# Designing a nanobody against a STAS protein

The target is the sulfate transporter/antisigma-factor antagonist STAS from Spirochaeta thermophila.

Target sequence: METLEIIHYLKDGDKLIFFLPRHLRAVGAYSLFTHAEKLIQEHNPSAILLDLSGTEYIDSTTIGTFLKLRACMLGRQGAFLLANIHPKVARILSDMHLYDYFSRFSDEALSRVREKVLDSVPVIDKRFLAPWYLKETHECLVKAAPALKESFLPLLRALEAKIALSCNQRAGV

Starting nanobody, numbered sequentially along the chain: QVQLQESGGGLVQPGGSLRLSCAASGSVSSIAATGWYRQPPGKQREWVATIARRGTILYADSVKGRFAISRDNAKNTVYLQMNDLKPEDTAVYYCNAEMRYSPSWGQGTQVTVSS

In silico complex, binder last:
Amino acid sequence: METLEIIHYLKDGDKLIFFLPRHLRAVGAYSLFTHAEKLIQEHNPSAILLDLSGTEYIDSTTIGTFLKLRACMLGRQGAFLLANIHPKVARILSDMHLYDYFSRFSDEALSRVREKVLDSVPVIDKRFLAPWYLKETHECLVKAAPALKESFLPLLRALEAKIALSCNQRAGV
Amino acid sequence: QVQLQESGGGLVQPGGSLRLSCAASGSVSSIAATGWYRQPPGKQREWVATIARRGTILYADSVKGRFAISRDNAKNTVYLQMNDLKPEDTAVYYCNAEMRYSPSWGQGTQVTVSS
Repeated sequence: METLEIIHYLKDGDKLIFFLPRHLRAVGAYSLFTHAEKLIQEHNPSAILLDLSGTEYIDSTTIGTFLKLRACMLGRQGAFLLANIHPKVARILSDMHLYDYFSRFSDEALSRVREKVLDSVPVIDKRFLAPWYLKETHECLVKAAPALKESFLPLLRALEAKIALSCNQRAGV
Repeated sequence: QVQLQESGGGLVQPGGSLRLSCAASGSVSSIAATGWYRQPPGKQREWVATIARRGTILYADSVKGRFAISRDNAKNTVYLQMNDLKPEDTAVYYCNAEMRYSPSWGQGTQVTVSS
């Protein structure tokens, strides 16, 4: 399970810079969101920069996570940017009609920042990855790129059913 | 909905200056940030500068010290003052309005820096 690769970050003045691992999937994406949301609340940064120079794969939950973080930052009138997008990830975003949805740039100087002493995002146990998070991230995807709706409709229906069953069980019938 | 109209592009000699304007209309209160991007010939669109509603300003390293972004709230217009222009600044310049869900993009204005 190489998806346990660590997300490193640095607070650089009023910016947060996250260095994403080679592969980022649902557990890592949820871990990123949870910790970034805490840091946003604590520091109210002017921008979040995600450095993707070392990232070769992201899944749909991860892209939905990017959309959620973007919304958080824009709601706080701050900025959200993707940096140094690897060609493989650029293709994934383009295939999902989301490449132009994100503010993007290339900056090789971020590689020198990566060499500094960095903090780490705590990895959340996959047992705590809830169906509601998967549903929310995919709803964000479909809202941002409506062409994806038919591709993700079966997943969204399955997640809705799973959430409904959990609510009925917790209601103590 | 938000509509954006860029203006101020043109032909200029190296070392010259231009001021681009991005006028916003429609639901302008929904704009959280406005950005400038450029697409050089044969290259992907790249970020240049952003001004957030809170007034936070960010620049790409390649334009720091030469370009200045500003906003006139009374006119709902964001400006990009471009000084000391170089041939590598030649591009179509786009403005973008960052909103909670879907951004809005202008149609672009051509900037050409040539002797």

All structures and binding outcomes here are computed predictions, not measurements.

## 1. Arg53Asn and Leu58Arg

Problem: Is a binder with Arg53Asn and Leu58Arg, both in CDR2, expected to keep, gain or lose binding?

Solution: It is expected to lose binding. Arg53 originally lies against target Gln77, and Leu58 against target Leu81. The variant cannot be placed reliably, so its contacts are unknown. A charge may suit the greasy Leu81 poorly, but either mutation could be responsible. The starting design stays.

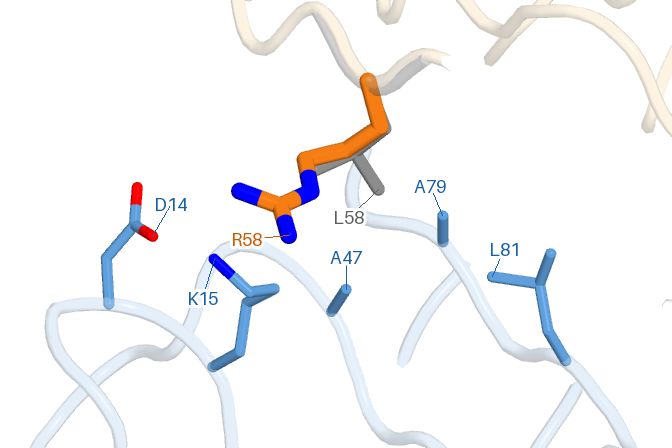
Leu58Arg, overlaid on the earlier pose, with the old side chain gray, the new one orange and target Asp14, Lys15, Ala47, Ala79 and Leu81 blue. In every panel, a dashed line is a polar contact in that particular model; the text counts only contacts that most of the models share.

## 2. Ser102Gly

Problem: What happens to affinity when Ser102Gly is introduced into CDR3?

Solution: Predicted affinity rises. Serine only grazes target Tyr101, whereas glycine makes a backbone hydrogen bond to it, perhaps because the loop can bend more freely. Binder Trp47 also gains a hydrogen bond to the backbone of target Arg104, although the binder's own Tyr101 loses one to target Arg70. The mutation is kept.

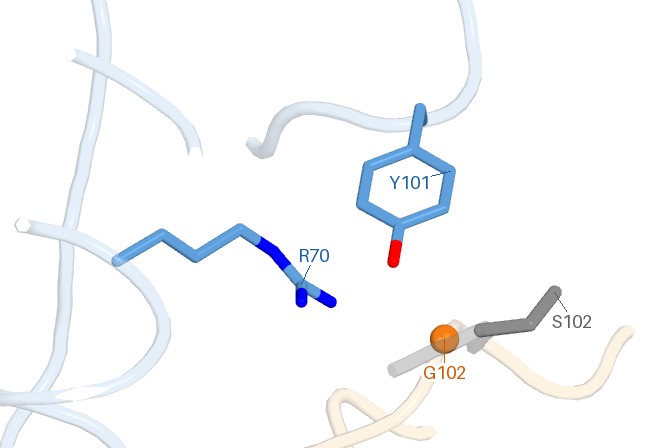
Ser102Gly beside target Arg70 and Tyr101.

## 3. Arg54Asn and Arg100Tyr

Problem: How is binding affected by Arg54Asn in CDR2 with Arg100Tyr in CDR3?

Solution: Very negatively, in the prediction. Arg54 hydrogen-bonds to the backbone of target Asn44 and Pro45, while Arg100 only skims the helix around target Ala71. The variant has no dependable pose. Asparagine may be too short to replace Arg54, though the mutations' effects cannot be separated. Both are dropped.

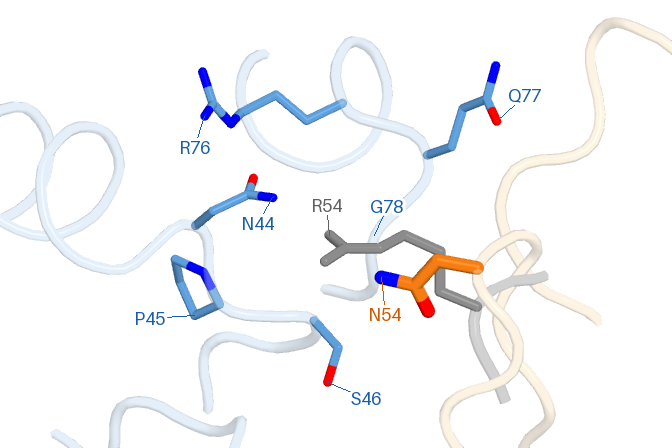
Arg54Asn near target Asn44, Pro45, Ser46 and Gln77.

## 4. Arg54Thr and Tyr59Leu

Problem: Can a design with Arg54Thr and Tyr59Leu in CDR2 out-bind the best design so far?

Solution: No, it is predicted to fall short, and no trustworthy pose emerges. Tyr59 has only marginal contact with target Phe105 and Ser106, so the loss of Arg54's hydrogen bonds is a plausible cause, though an unproven one. Neither mutation is kept.

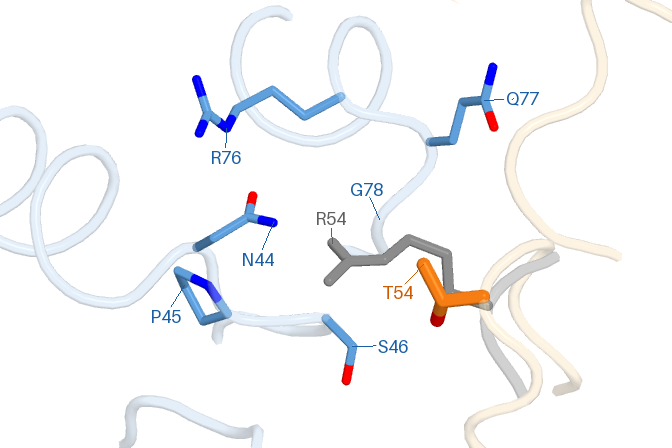
Arg54Thr near target Asn44, Pro45, Ser46 and Gln77.

## 5. Pro103Thr

Problem: Should we expect Pro103Thr in CDR3 to preserve, strengthen or weaken binding?

Solution: It is expected to strengthen binding. Threonine keeps proline's contact with target Tyr101 and adds hydrogen bonds to that residue's backbone and to target Arg70. Other contacts rearrange too, so the benefit may come from replacing the rigid proline ring as much as from the new bonds. The mutation carries forward.

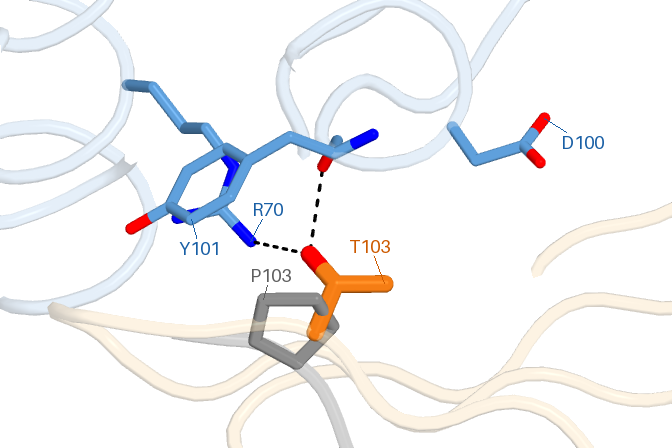
Pro103Thr with target Arg70, Asp100 and Tyr101.

## 6. Arg53Ala and Thr103Val

Problem: What happens to affinity with Arg53Ala in CDR2 and Thr103Val in CDR3?

Solution: Computed affinity rises. Alanine still touches target Gln77, suggesting that this contact needs no long, charged side chain. Valine gives up threonine's hydrogen bonds but stays against target Tyr101. The two have similar branched shapes, so fit may matter more than polarity here. Both mutations are kept and share the credit.

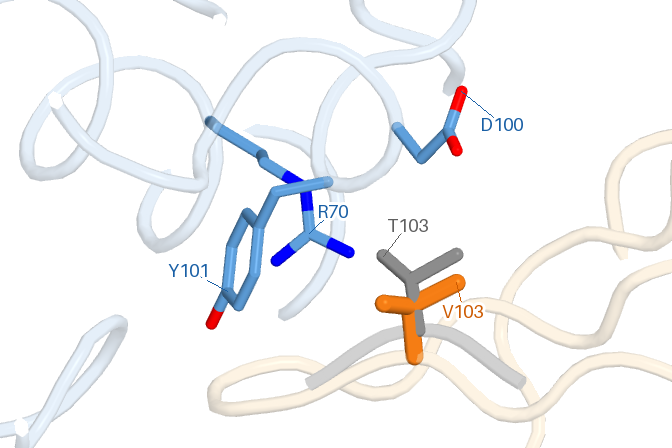
Thr103Val with target Arg70, Asp100 and Tyr101.

## 7. Ala32Lys and Arg100Tyr

Problem: How does binding respond to Ala32Lys in CDR1 with Arg100Tyr in CDR3?

Solution: Negatively, as modelled. Lysine meets target Leu74, as alanine does. Tyrosine lies along the target helix but lacks arginine's hydrogen bond to the Ala71 backbone. The binder shifts, bringing its Arg45 near the like-charged target Arg104, while binder Tyr37 and Trp47 lose contacts with that residue. This rearrangement may explain the loss, and both mutations are discarded.

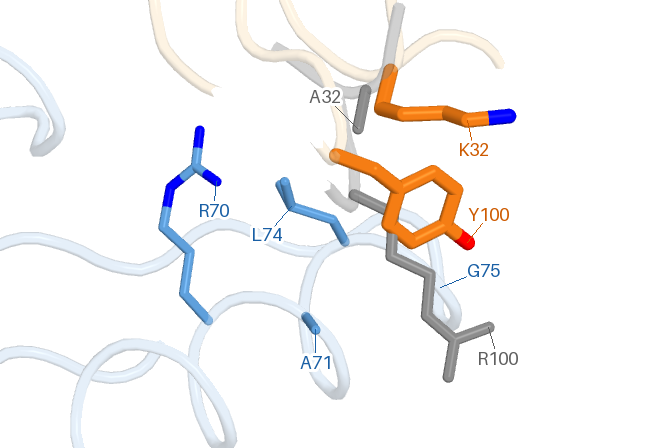
Arg100Tyr and Ala32Lys with target Arg70, Ala71, Leu74 and Gly75.

## 8. Thr56Asp and Leu58Arg

Problem: Can Thr56Asp and Leu58Arg in CDR2 improve on the best design so far?

Solution: No, predicted binding falls far short. Aspartate loses threonine's hydrogen bond to the backbone of target Ser46 and touches Gln77 instead. Leu58 rests against target Lys15 and Leu81, whereas arginine meets Ser46. Binder Glu98 also loses its salt bridge to target Arg70. The changes seem to unsettle the interface well beyond CDR2, and neither is kept.

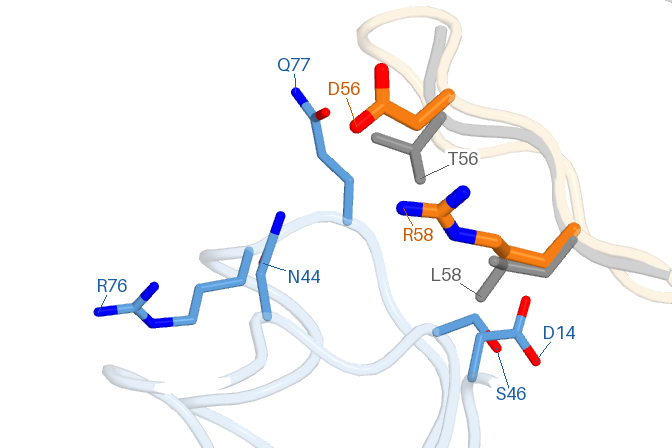
Leu58Arg and Thr56Asp near target Asp14, Asn44, Ser46 and Gln77, with the old binder overlaid on the new pose.

## 9. Tyr101Phe

Problem: Is the binder likely to keep, gain or lose binding with Tyr101Phe in CDR3?

Solution: It is predicted to keep about the same binding. Either ring sits against target Ala71 and Lys143, so the hydroxyl that distinguishes tyrosine appears to add little. The binder retains Tyr101.

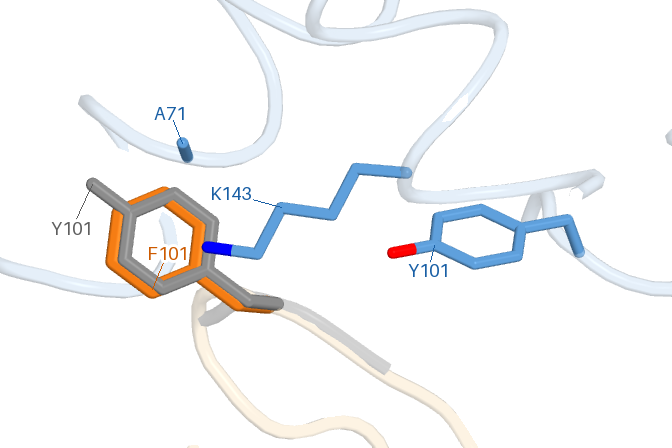
Binder Tyr101Phe with target Ala71, Tyr101 and Lys143.

## 10. Arg54Tyr and Glu98Tyr

Problem: What becomes of affinity when Arg54Tyr enters CDR2 and Glu98Tyr enters CDR3?

Solution: Predicted affinity falls steeply. Arg54 hydrogen-bonds to the backbone of target Asn44, Pro45 and Arg76, while Glu98 pairs with target Arg70 and hydrogen-bonds to Ser103. The variant finds no convincing placement. Tyrosine cannot copy arginine's fan of hydrogen-bond donors and may be too bulky at 98, but both explanations are inferences. The pair is dropped.

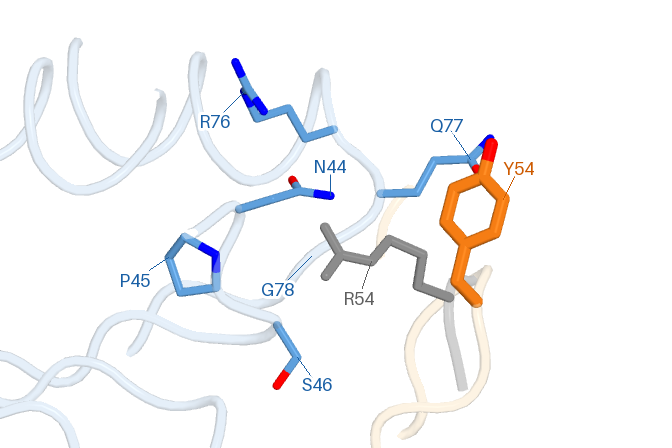
Arg54Tyr, overlaid on the earlier pose, near target Asn44, Pro45, Arg76 and Gln77.

## 11. Ala32Ile and Arg100Glu

Problem: How is binding affected by Ala32Ile in CDR1 with Arg100Glu in CDR3?

Solution: The predicted effect is strongly negative. Isoleucine preserves the contact with target Leu74. Glutamate, however, gives up Arg100's hold on target Arg70, Ala71 and Gly75 and merely brushes target Tyr101. The binder's Tyr101 also leaves Ala71. A shorter, acidic side chain may fit this helix poorly, although extra bulk at 32 could contribute. Neither mutation stays.

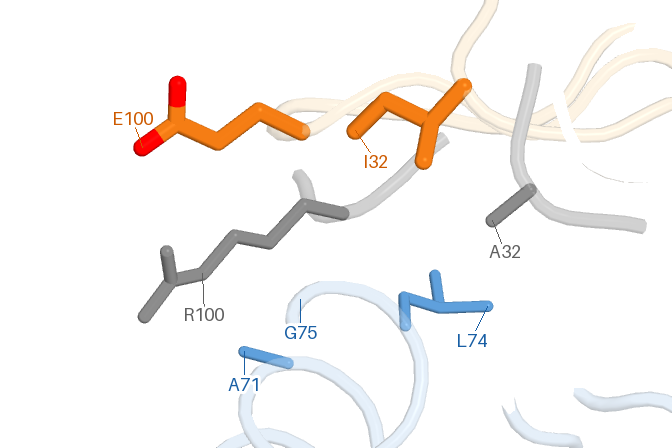
Arg100Glu and Ala32Ile with target Ala71, Leu74 and Gly75.

## 12. Leu58Asn

Problem: Can a design with only Leu58Asn in CDR2 out-bind the best design so far?

Solution: No, it is predicted to fall far short. Asparagine trades leucine's contacts with target Lys15 and Leu81 for a hydrogen bond to Ser46. The binder shifts, its Tyr37 and Trp47 lose contacts with target Arg104, and its Arg45 approaches that positive charge. This lone mutation suggests that nonpolar packing at 58 helps seat the whole binder. Leucine stays.

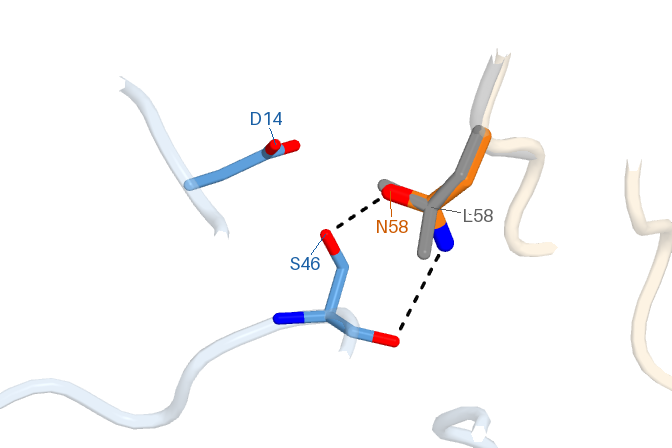
Leu58Asn near target Asp14 and Ser46, with the old binder overlaid on the new pose.

## 13. Glu98Gly and Met99Phe

Problem: Is binding expected to hold, grow or weaken with Glu98Gly and Met99Phe in CDR3?

Solution: It is expected to grow. Glycine sacrifices the salt bridge to target Arg70 and the hydrogen bond to Ser103, while phenylalanine keeps methionine's backbone bond to Arg70. Binder Tyr101 gains a backbone hydrogen bond to target Tyr101, and binder Ala32 meets target Gln77. The contacts do not fully explain the gain, though the loop may settle more comfortably. Both mutations carry forward.

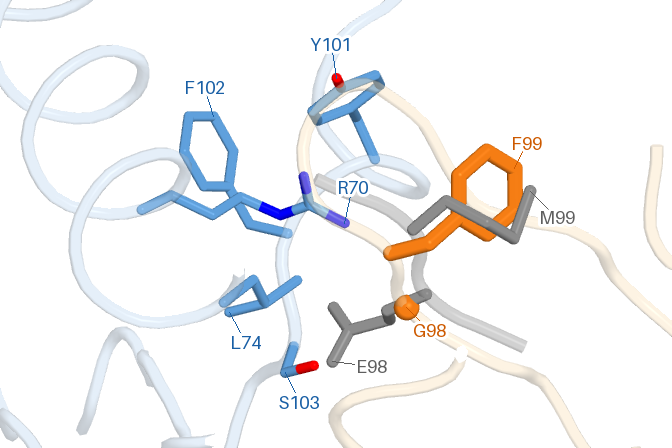
Glu98Gly and Met99Phe with target Arg70, Leu74, Tyr101 and Ser103.

## 14. Ala33Val and Ala52Gly

Problem: What happens to affinity with Ala33Val in CDR1 and Ala52Gly in CDR2?

Solution: Modelled affinity rises. Ala33 has no lasting contact, but the larger valine reaches target Ala79. Ala52 only grazes that same residue, and glycine leaves it altogether. The pair may exchange a marginal nonpolar contact for a snugger one, with glycine making room. Both are kept.

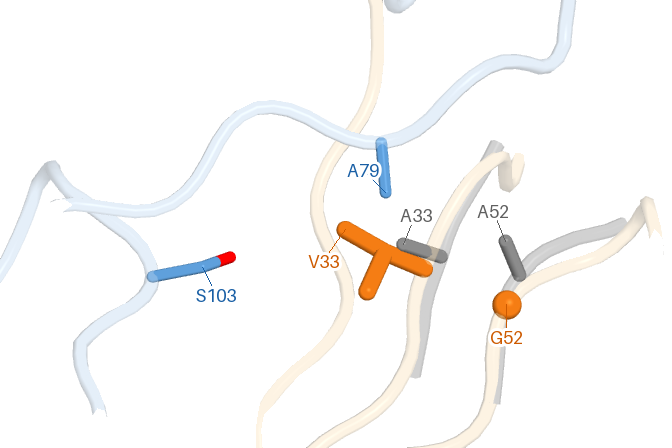
Ala33Val and Ala52Gly with target Ala79 and Ser103.

## 15. Ser30Thr and Tyr101Phe

Problem: How is binding affected by Ser30Thr in CDR1 with Tyr101Phe in CDR3?

Solution: Hardly at all, by prediction. Position 30 only skims target Gln77 in either form. Phenylalanine preserves the contacts with target Ala71 and Lys143 and the backbone bond to target Tyr101, which needs no hydroxyl on the binder's ring. Neither mutation is adopted.

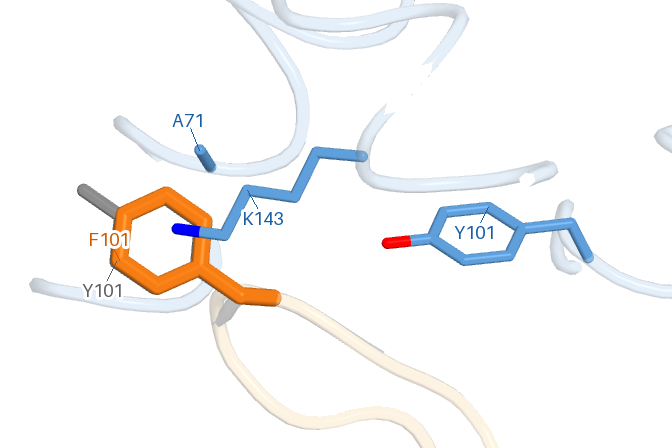
Binder Tyr101Phe beside target Ala71, Tyr101 and Lys143.

## 16. Leu58Trp and Arg100Leu

Problem: Can Leu58Trp in CDR2 with Arg100Leu in CDR3 beat the best design so far?

Solution: No, computed binding is far weaker. Leu58 now touches target Phe105, and tryptophan adds Lys15, Ala47, Ala79 and Leu81. Yet binder Val33 loses target Ala79, Thr50 loses Leu81, and Arg54 loses its bond to the Asn44 backbone. Leucine at 100 also gives up target Gly75. The large ring may crowd out its neighbors, though its effect is not isolated. Both mutations are dropped.

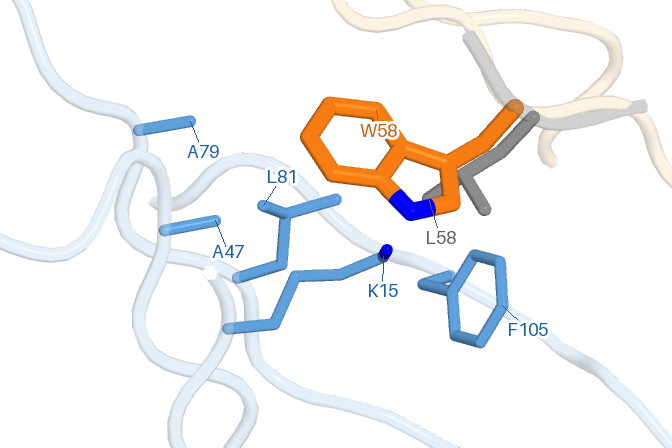
Leu58Trp with target Lys15, Ala47, Ala79, Leu81 and Phe105.

## 17. Arg54Val and Leu58Arg

Problem: Is a design with Arg54Val and Leu58Arg in CDR2 expected to keep, gain or lose binding?

Solution: It is expected to lose a great deal. The binder adopts a different pose. Position 54 leaves the target's Asn44 loop for Leu153, Leu156, Arg157 and Glu160, while position 58 loses target Phe105 and finds no stable partner. The move probably reflects the loss of the original anchors. Neither mutation is kept.

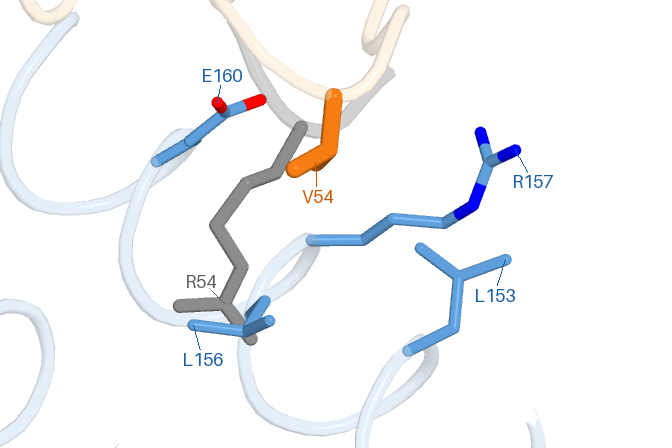
Arg54Val near target Leu153, Leu156, Arg157 and Glu160, with the old binder overlaid on the new pose.

## What this target wants from a binder

The best overall is design 14, which is predicted to bind far better than the start. It carries Ala33Val, Ala52Gly, Arg53Ala, Glu98Gly, Met99Phe, Ser102Gly and Pro103Val, and its interface is modelled with confidence.

Final sequence: QVQLQESGGGLVQPGGSLRLSCAASGSVSSIAVTGWYRQPPGKQREWVATIGARGTILYADSVKGRFAISRDNAKNTVYLQMNDLKPEDTAVYYCNAGFRYGVSWGQGTQVTVSS

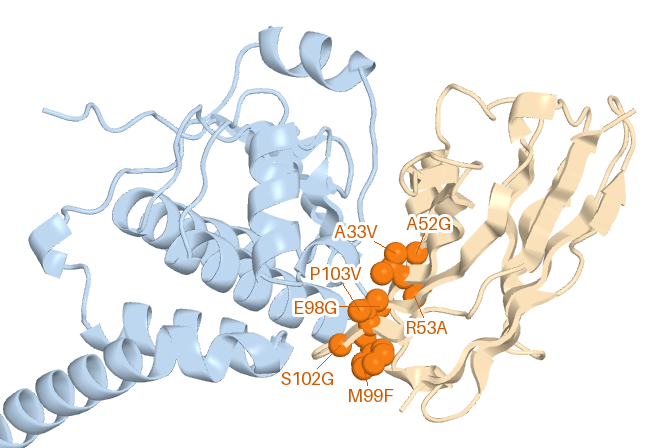
The final complex, with the target pale blue, the binder pale orange and side chains that differ from the start as orange spheres.

The predictions favor a CDR3 that grips through its backbone, with binder residues 99 to 102 hydrogen-bonding to target Arg70 and Tyr101. They favor glycine at 102, a small branched residue at 103, and Gly98 paired with Phe99. Either tyrosine or phenylalanine serves at 101.

In CDR2 they favor a medium-sized, nonpolar leucine at 58 and a long hydrogen-bond donor, arginine, at 54. Arginine is also preferred at CDR3 position 100, along the target helix, although both arginines are only ever replaced alongside another mutation. Alanine suffices at 32 and 53, and Val33, paired with Gly52, covers target Ala79. The framework contributes too: Tyr37 and Trp47 hold target Arg104, while Arg45 and Trp105 engage target Asp100.

The predictions argue against replacing Arg54 or Arg100, and against polar, charged or very bulky residues at 58. They also disfavor gaining local contacts at the cost of those that seat the rest of the binder.